Nanobody mutations against the glutaredoxin-like protein NrdH

The target is NrdH from Bacillaceae: MSKKIIVYTTNDCIECTMVKQVLTEEGIPFEVRDISVNHEYQKEVEKYGYLGVPVTIAGDKAVKGFTNELKEIIEMAKQEKLF

The starting nanobody, numbered sequentially along its chain: QVQLVETGGGLVQPGGSLRLSCTASGFTFSNYTMNWVRQAPGKGLEWLSRILEGIDLTKYADSVKGRFTISRDNAKNTLYLQMNSLQPDDTAVYFCARSRISMRTVRYYIDSWGQGTQVTVSS

Computed backbone of the complex, before any changes:
């Protein structure tokens, strides 16, 4: 079973752009959920315990920001061949 | 003013190793993705490697993968390139380069360059 990676973003968010770029560069498929165009996506982010974006979801794992915690998701995804 | 200064170039025999350094000033080094690029005599620029800002994640051109290692020390504002198993076709001027992401294209572009350091691989 392939895990779907979800990235919650907003407009004018350079950190969100960096998350999308690195996932694309590593060949990792992901779904973008833009909180600026769909209010329900902001509610989803809040259910994970965050007030802002970017938030990256891989299964049970949720990461806020462009940090080494995101690197862990990237390495796991490459080993599991999520696409 | 943004300044990138490369050191550590020189003459080395085939099979040898060199470590290049790039000291950065005039900007917050830890906020930028850093790159190494080289230009062999009479050739165009060849991108070699980058190390991301914020995440300790690296990428390499196929021509150097397994032989070169990029690293950074944010406390010293210094970027490194460890070059092993050097061959004559690695002879080039090696440039340190700073890049930033374009939100329009979702791609990094280089916005600042060092002056380069010469690496010559010859017996």
């Amino acid at each position: 079973m392939s895990k779907k990676i979800i990235v919650y973003t907003t407009n004018d968010c350079i950190e969100c752009t960096m998350v999308k770029q690195v996932l694309t560069e590593e060949g990792i498929p992901f779904e973008v959920r833009d909180i600026s165009v769909n209010h329900e996506y902001q509610k989803e982010v809040e259910k994970y315990g965050y007030l802002g974006v970017p938030v990256t979801i891989a299964g049970d794992k949720a990461v806020k920001g462009f940090t080494n915690e995101l690197k862990e998701i990237i390495e796991m995804a490459k080993q599991e061949k999520l696409f | 003013q943004v300044q990138l200064v490369e050191t550590g170039g020189g003459l080395v025999q085939p099979g040898g190793s060199l470590r290049l350094s790039c000291t950065a000033s005039g900007f917050t080094f830890s906020n930028y993705t850093m790159n190494w690029v080289r230009q062999a005599p009479g050739k165009g620029l060849e991108w070699l490697s980058r190390i991301l800002e914020g995440i300790d994640l690296t990428k390499y051109a196929d021509s150097v993968k397994g032989r070169f290692t990029i690293s950074r020390d944010n406390a010293k504002n210094t970027l490194y390139l460890q070059m092993n198993s050097l061959q004559p076709d690695d002879t080039a001027v090696y440039f340190c380069a700073r890049s930033r992401i374009s939100m329009r294209t979702v791609r990094y572009y280089i916005d600042s360059w060092g002056q380069g350091t010469q690496v010559t691989v010859s017996s």

All structures and changes in binding here come from prediction, not measurement.

Trial 1 makes Ile55→Thr + Asp56→Glu in the binder's CDR2 and ranks far worse than the start. Ile55 originally rests against the target's Phe66, Thr67, Leu70 and Lys71, while Asp56 makes backbone hydrogen bonds with Asn68 and Lys71. The variant has no reliable pose, possibly because threonine covers less of this largely nonpolar patch.

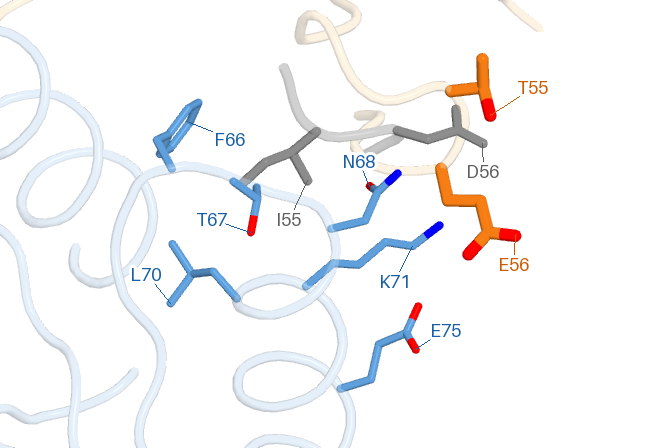
Ile55→Thr + Asp56→Glu laid onto the earlier pose near target Phe66, Asn68 and Lys71, with old side chains gray, new ones orange and target residues blue. These views use one predicted model apiece and draw its polar contacts as dashes; some don't hold up in repeat predictions, and the text doesn't count them.

Trial 2, Leu52→Ala + Ile55→Tyr, has a negative predicted effect. It shortens the side chain touching target Val22 and enlarges the one beside Phe66 and Leu70. A gap or crowding could result, but the new placement is uncertain.

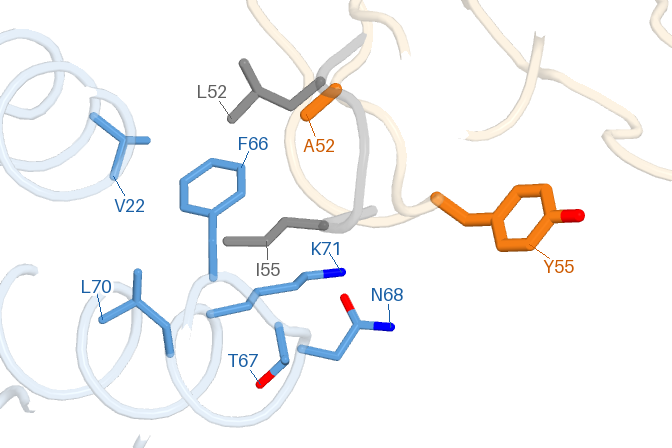
Leu52→Ala + Ile55→Tyr laid onto the earlier pose near target Val22, Phe66 and Leu70.

In trial 3, Gly54→Val + Met103→Tyr ranks far worse. Gly54 only grazes target Phe66, Thr67 and Asn68, whereas Met103 in CDR3 lies against Asp12, Ile14 and Thr17. Both replacements are bulkier and less flexible, and without a dependable pose neither can be singled out.

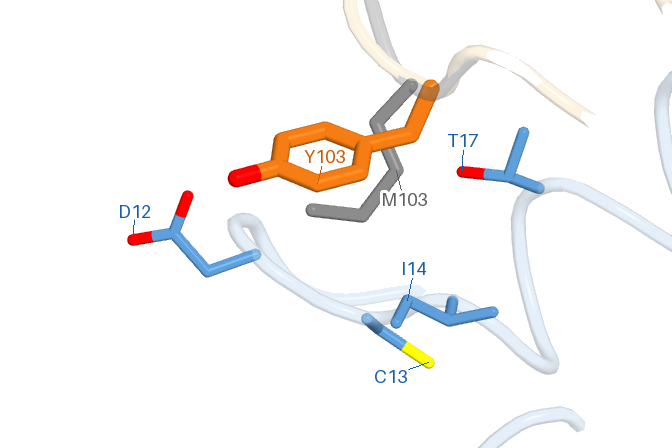
Met103→Tyr beside target Asp12, Cys13, Ile14 and Thr17.

Trial 4 tries Ile55→Met + Asp56→Trp, with a strongly negative predicted effect. The old contacts around target Phe66, Asn68 and Lys71 give way to an unresolved interface. Methionine stays hydrophobic, so either isoleucine's shape matters, tryptophan fits poorly, or both.

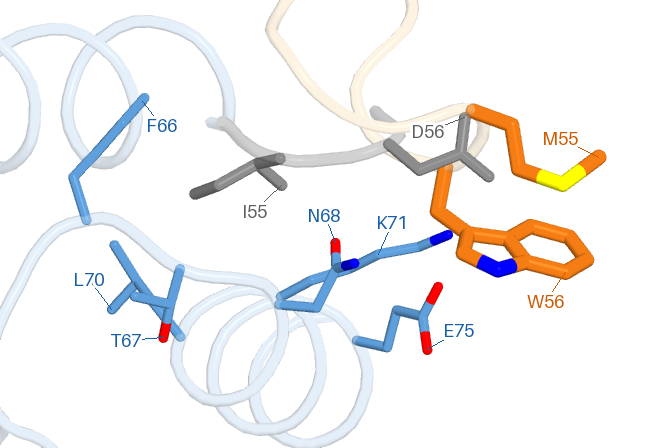
Ile55→Met + Asp56→Trp overlaid on the earlier pose near target Phe66, Asn68 and Lys71.

Trial 5, Arg50→Asn + Ile101→Thr, ranks far worse. Arg50 in CDR2 forms a salt bridge with target Glu25, and Ile101 in CDR3 covers the helical residues Ile14, Thr17, Met18 and Gln21. The variant cannot be placed confidently, plausibly because it gives up both a complementary charge and nonpolar surface.

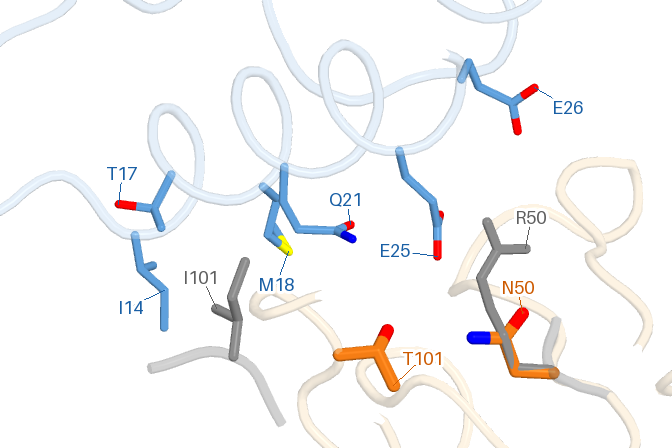
Arg50→Asn + Ile101→Thr overlaid on the earlier pose near target Ile14, Met18, Gln21 and Glu25.

For trial 6, Glu53→Met + Ile101→Val, the predicted effect is negative. Both original side chains touch target Met18. Valine is a carbon smaller than isoleucine and may cover the helix less well, though no trustworthy pose confirms this.

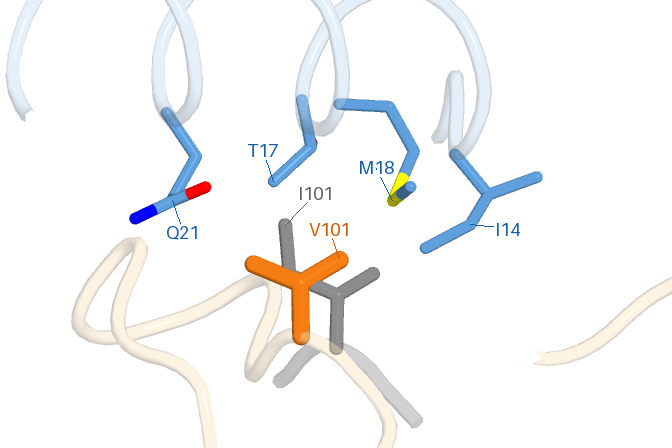
Ile101→Val beside target Ile14, Thr17, Met18 and Gln21.

Trial 7 introduces Leu57→Asp + Val106→Ile and ranks far worse. Leu57 in CDR2 leans on target Lys71, and Val106 in CDR3 meets Thr17, Lys20 and Gln21. Aspartate could in principle pair with Lys71, but no settled pose emerges. Leucine may suit the lysine's hydrocarbon stem better.

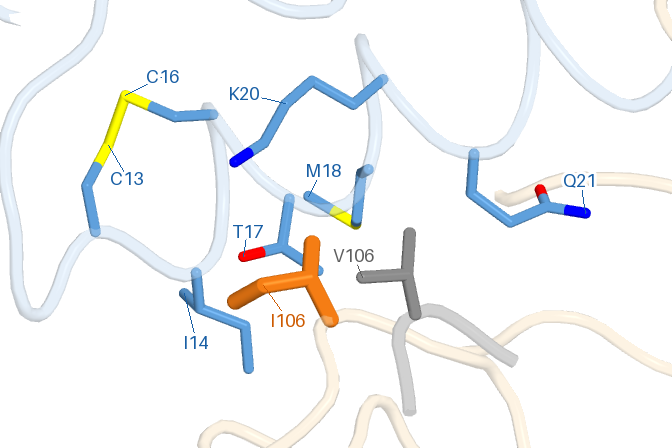
Val106→Ile laid onto the earlier pose near target Thr17, Lys20 and Gln21.

In trial 8, Ile55→Thr + Leu57→Asp has a large negative predicted effect. Hydrophobic side chains around target Lys71 become polar, and the binding mode turns uncertain. Lost nonpolar packing is a likely cause, though neither mutation is tested alone.

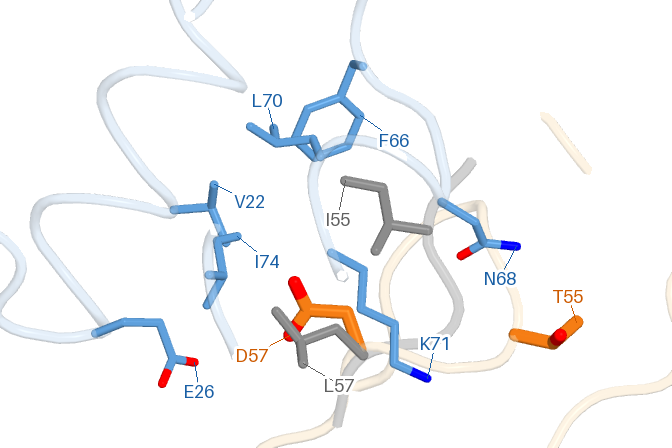
Ile55→Thr + Leu57→Asp laid onto the earlier pose near target Phe66, Leu70 and Lys71.

Trial 9, Met103→Ile + Val106→Ala, ranks about level, so the start remains the best design so far. Ile103 keeps target Asp12 and Ile14 and trades Thr17 for Cys13. Ala106 loses Lys20 and only brushes Thr17 and Gln21, while binder Leu52 gains target Phe66. Valine's packing seems either modest in value or offset by these gains.

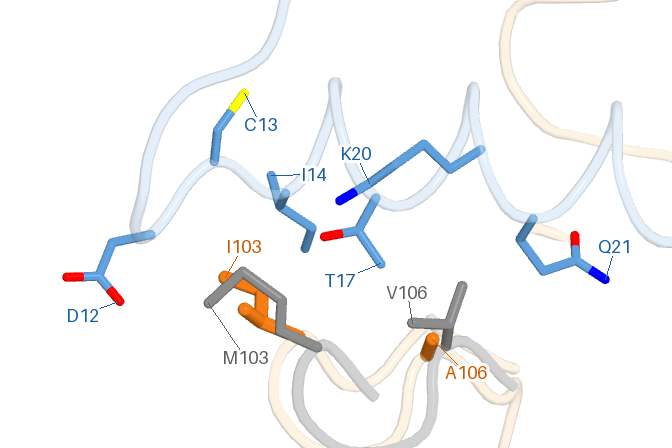
Met103→Ile + Val106→Ala beside target Asp12, Ile14, Thr17 and Gln21.

Trial 10 makes Gly54→Arg + Ile55→Phe and ranks far worse. Both mutations add bulk where CDR2 meets target Phe66 and Thr67. Crowding is possible, but the pose is too doubtful to show it.

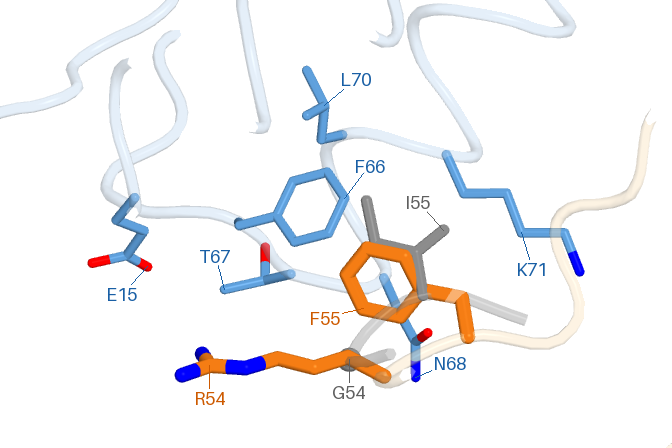
Gly54→Arg + Ile55→Phe beside target Phe66, Thr67, Leu70 and Lys71.

In trial 11, Glu53→Pro + Val106→Glu has a positive predicted effect, and both mutations are carried forward. Pro53 keeps the contact with target Met18 and may stiffen CDR2. Glu106 still meets Thr17, gives up Gln21 and turns simple packing on Lys20 into a salt bridge. Elsewhere, binder Asp56 gains a salt bridge with target Lys71, Leu52 reaches Phe66, and Met103 leaves Thr17. Charge pairing plausibly helps, although proline's share cannot be separated.

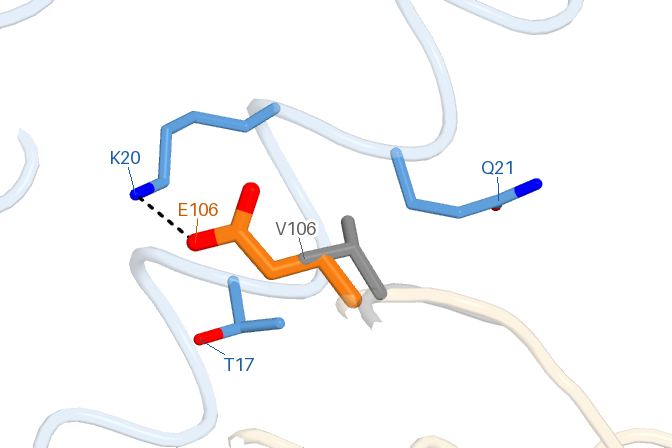
Val106→Glu beside target Thr17, Lys20 and Gln21.

Trial 12 adds Leu52→Phe + Gly54→Tyr, ranks better and becomes the best design so far. Where Leu52 touches target Phe66, Phe52 spans both Val22 and Phe66, a hydrophobic surface that should suit an aromatic ring. Tyr54, like the glycine, only skims Phe66, Thr67 and Asn68. Binder Lys59 also gains a salt bridge with target Glu26, so the benefit may have several sources.

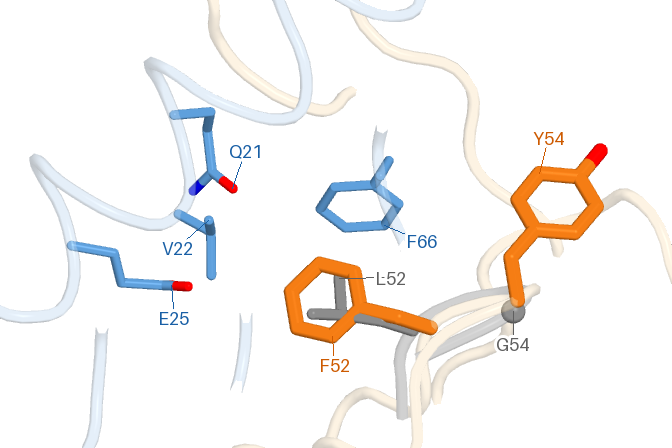
Leu52→Phe + Gly54→Tyr with target Gln21, Val22, Glu25 and Phe66.

Trial 13, Tyr54→Leu + Ile101→Leu, ranks far worse than the trial 12 design. Leu54 loses tyrosine's light touch on the target, while Leu101 meets Thr17, Met18 and Gln21 just as isoleucine does. These local contacts hardly explain the drop. However, binder Ile55 loses target Leu70 and Lys71, and the bridge from Lys59 to Glu26 breaks, suggesting that CDR2 shifts.

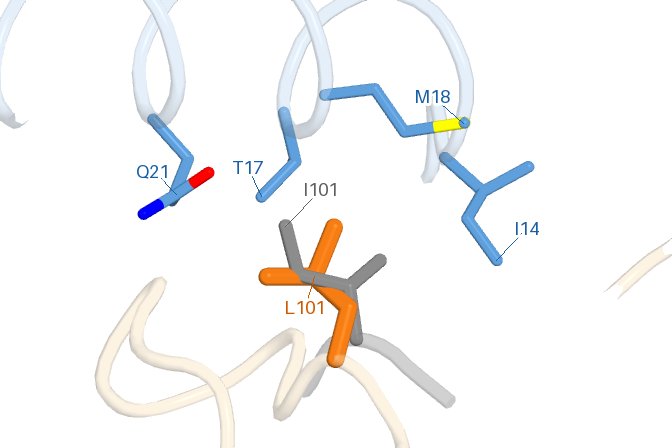
Ile101→Leu beside target Ile14, Thr17, Met18 and Gln21.

For trial 14, Thr33→Ala + Met103→Leu, the predicted effect is positive, and both are kept. Thr33 in CDR1 grazes target Met18, whereas Ala33 makes no lasting contact. Leu103 retains Asp12 and Ile14 but drops methionine's contact with Cys13. Binder Tyr54 now settles against Met18, perhaps because alanine leaves it room, though either mutation could be responsible.

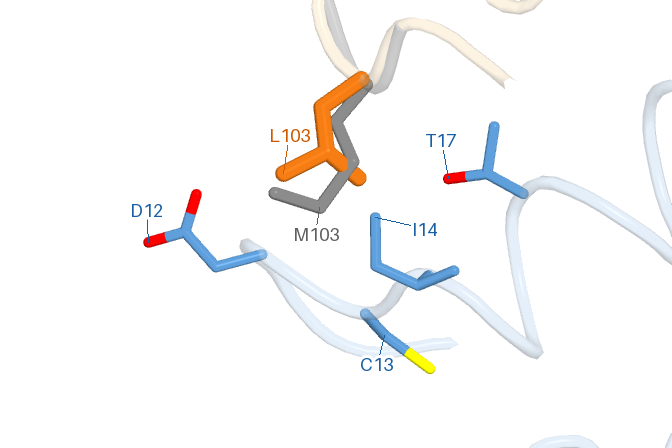
Met103→Leu beside target Asp12, Cys13, Ile14 and Thr17.

Trial 15 tries Tyr54→Gly + Leu103→Ser and ranks worse than the trial 14 design. Tyrosine's packing on target Met18 and Phe66 fades to a light touch on Phe66 and Thr67, and binder Pro53 also loses Met18. Ser103 merely brushes Ile14 and Thr17, where leucine rests on Asp12 and Ile14. Less buried nonpolar surface probably accounts for the decline.

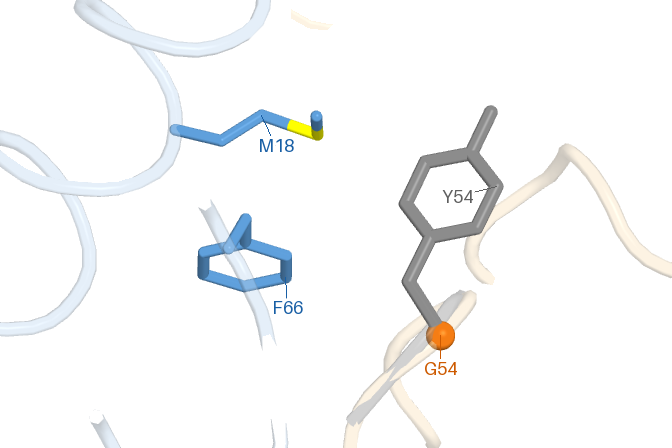
Tyr54→Gly beside target Met18 and Phe66.

In trial 16, Ile101→Ala + Tyr108→Leu has a strongly negative predicted effect. Ile101 covers the target helix from Ile14 to Gln21, and Tyr108 in CDR3 also lies against Gln21. Shrinking both leaves no reliable pose, consistent with CDR3 losing its seat on the helix.

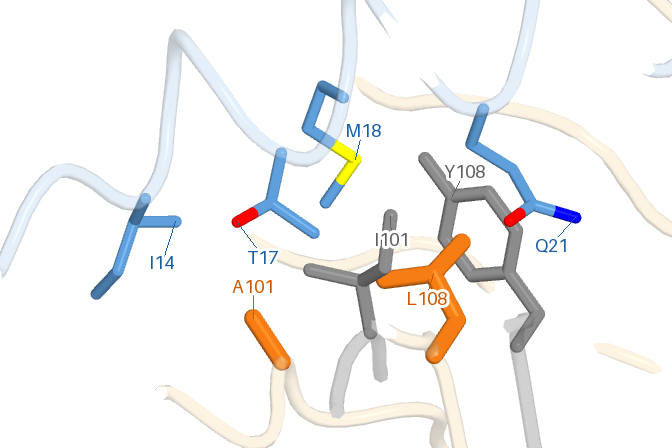
Ile101→Ala + Tyr108→Leu beside target Ile14, Thr17, Met18 and Gln21.

Trial 17, Leu103→Met + Glu106→Leu, ranks worse. Met103 keeps target Asp12 and Ile14 and adds Thr17. Leu106 lies against Thr17, Lys20 and Gln21 but cannot form glutamate's salt bridge. The broader packing apparently does not repay the lost charge pairing with Lys20.

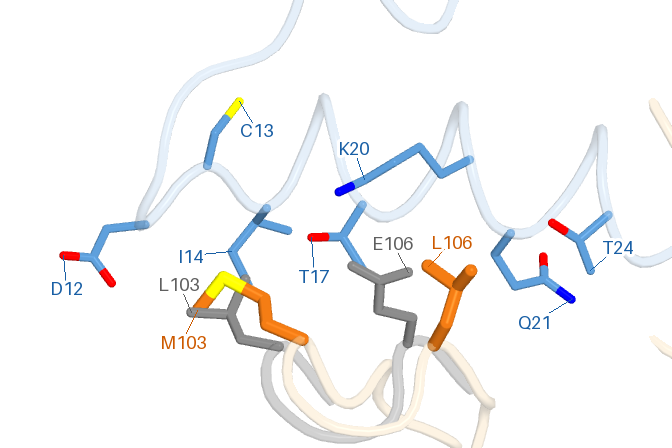
Leu103→Met + Glu106→Leu beside target Asp12, Ile14, Thr17, Lys20 and Gln21.

The best design overall comes from trial 14 and carries Thr33→Ala + Leu52→Phe + Glu53→Pro + Gly54→Tyr + Met103→Leu + Val106→Glu. It ranks far better than the start, and its interface is predicted with confidence.

Its sequence: QVQLVETGGGLVQPGGSLRLSCTASGFTFSNYAMNWVRQAPGKGLEWLSRIFPYIDLTKYADSVKGRFTISRDNAKNTLYLQMNSLQPDDTAVYFCARSRISLRTERYYIDSWGQGTQVTVSS

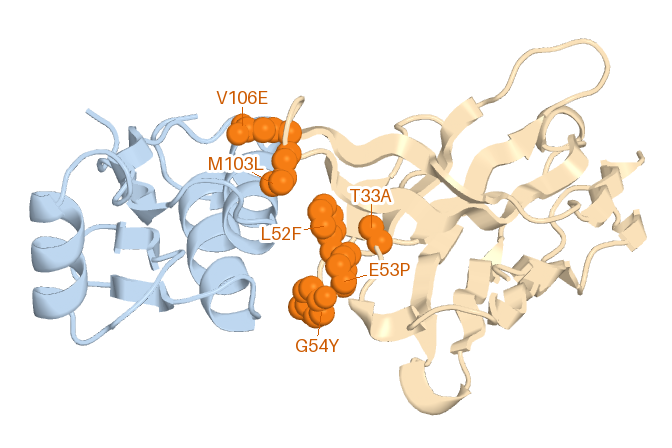
The final complex, with the target pale blue, the binder pale orange and side chains that differ from the start as orange spheres.

Against NrdH, the predictions favor a hydrophobic center flanked by complementary charges. In the binder's CDR2, that means aromatic Phe52 and Tyr54 over target Val22, Met18 and Phe66, with Pro53 on Met18 and Ile55 against Phe66, Thr67 and Lys71. In CDR3, they favor aliphatic Ile101 along the helix, Leu103 on Asp12 and Ile14, and the ring of Tyr108 on Gln21. Basic Arg50 and Lys59 pair with target Glu25 and Glu26, while acidic Asp56 and Glu106 pair with target Lys71 and Lys20.

Because the mutations come in pairs, advice on any single position is an inference. Every variant that replaces Ile55 or Ile101 ranks worse, even with a similar hydrophobic residue, so the predictions favor keeping both. They also argue against making the nonpolar contacts small and polar, or trading away a salt bridge for extra packing.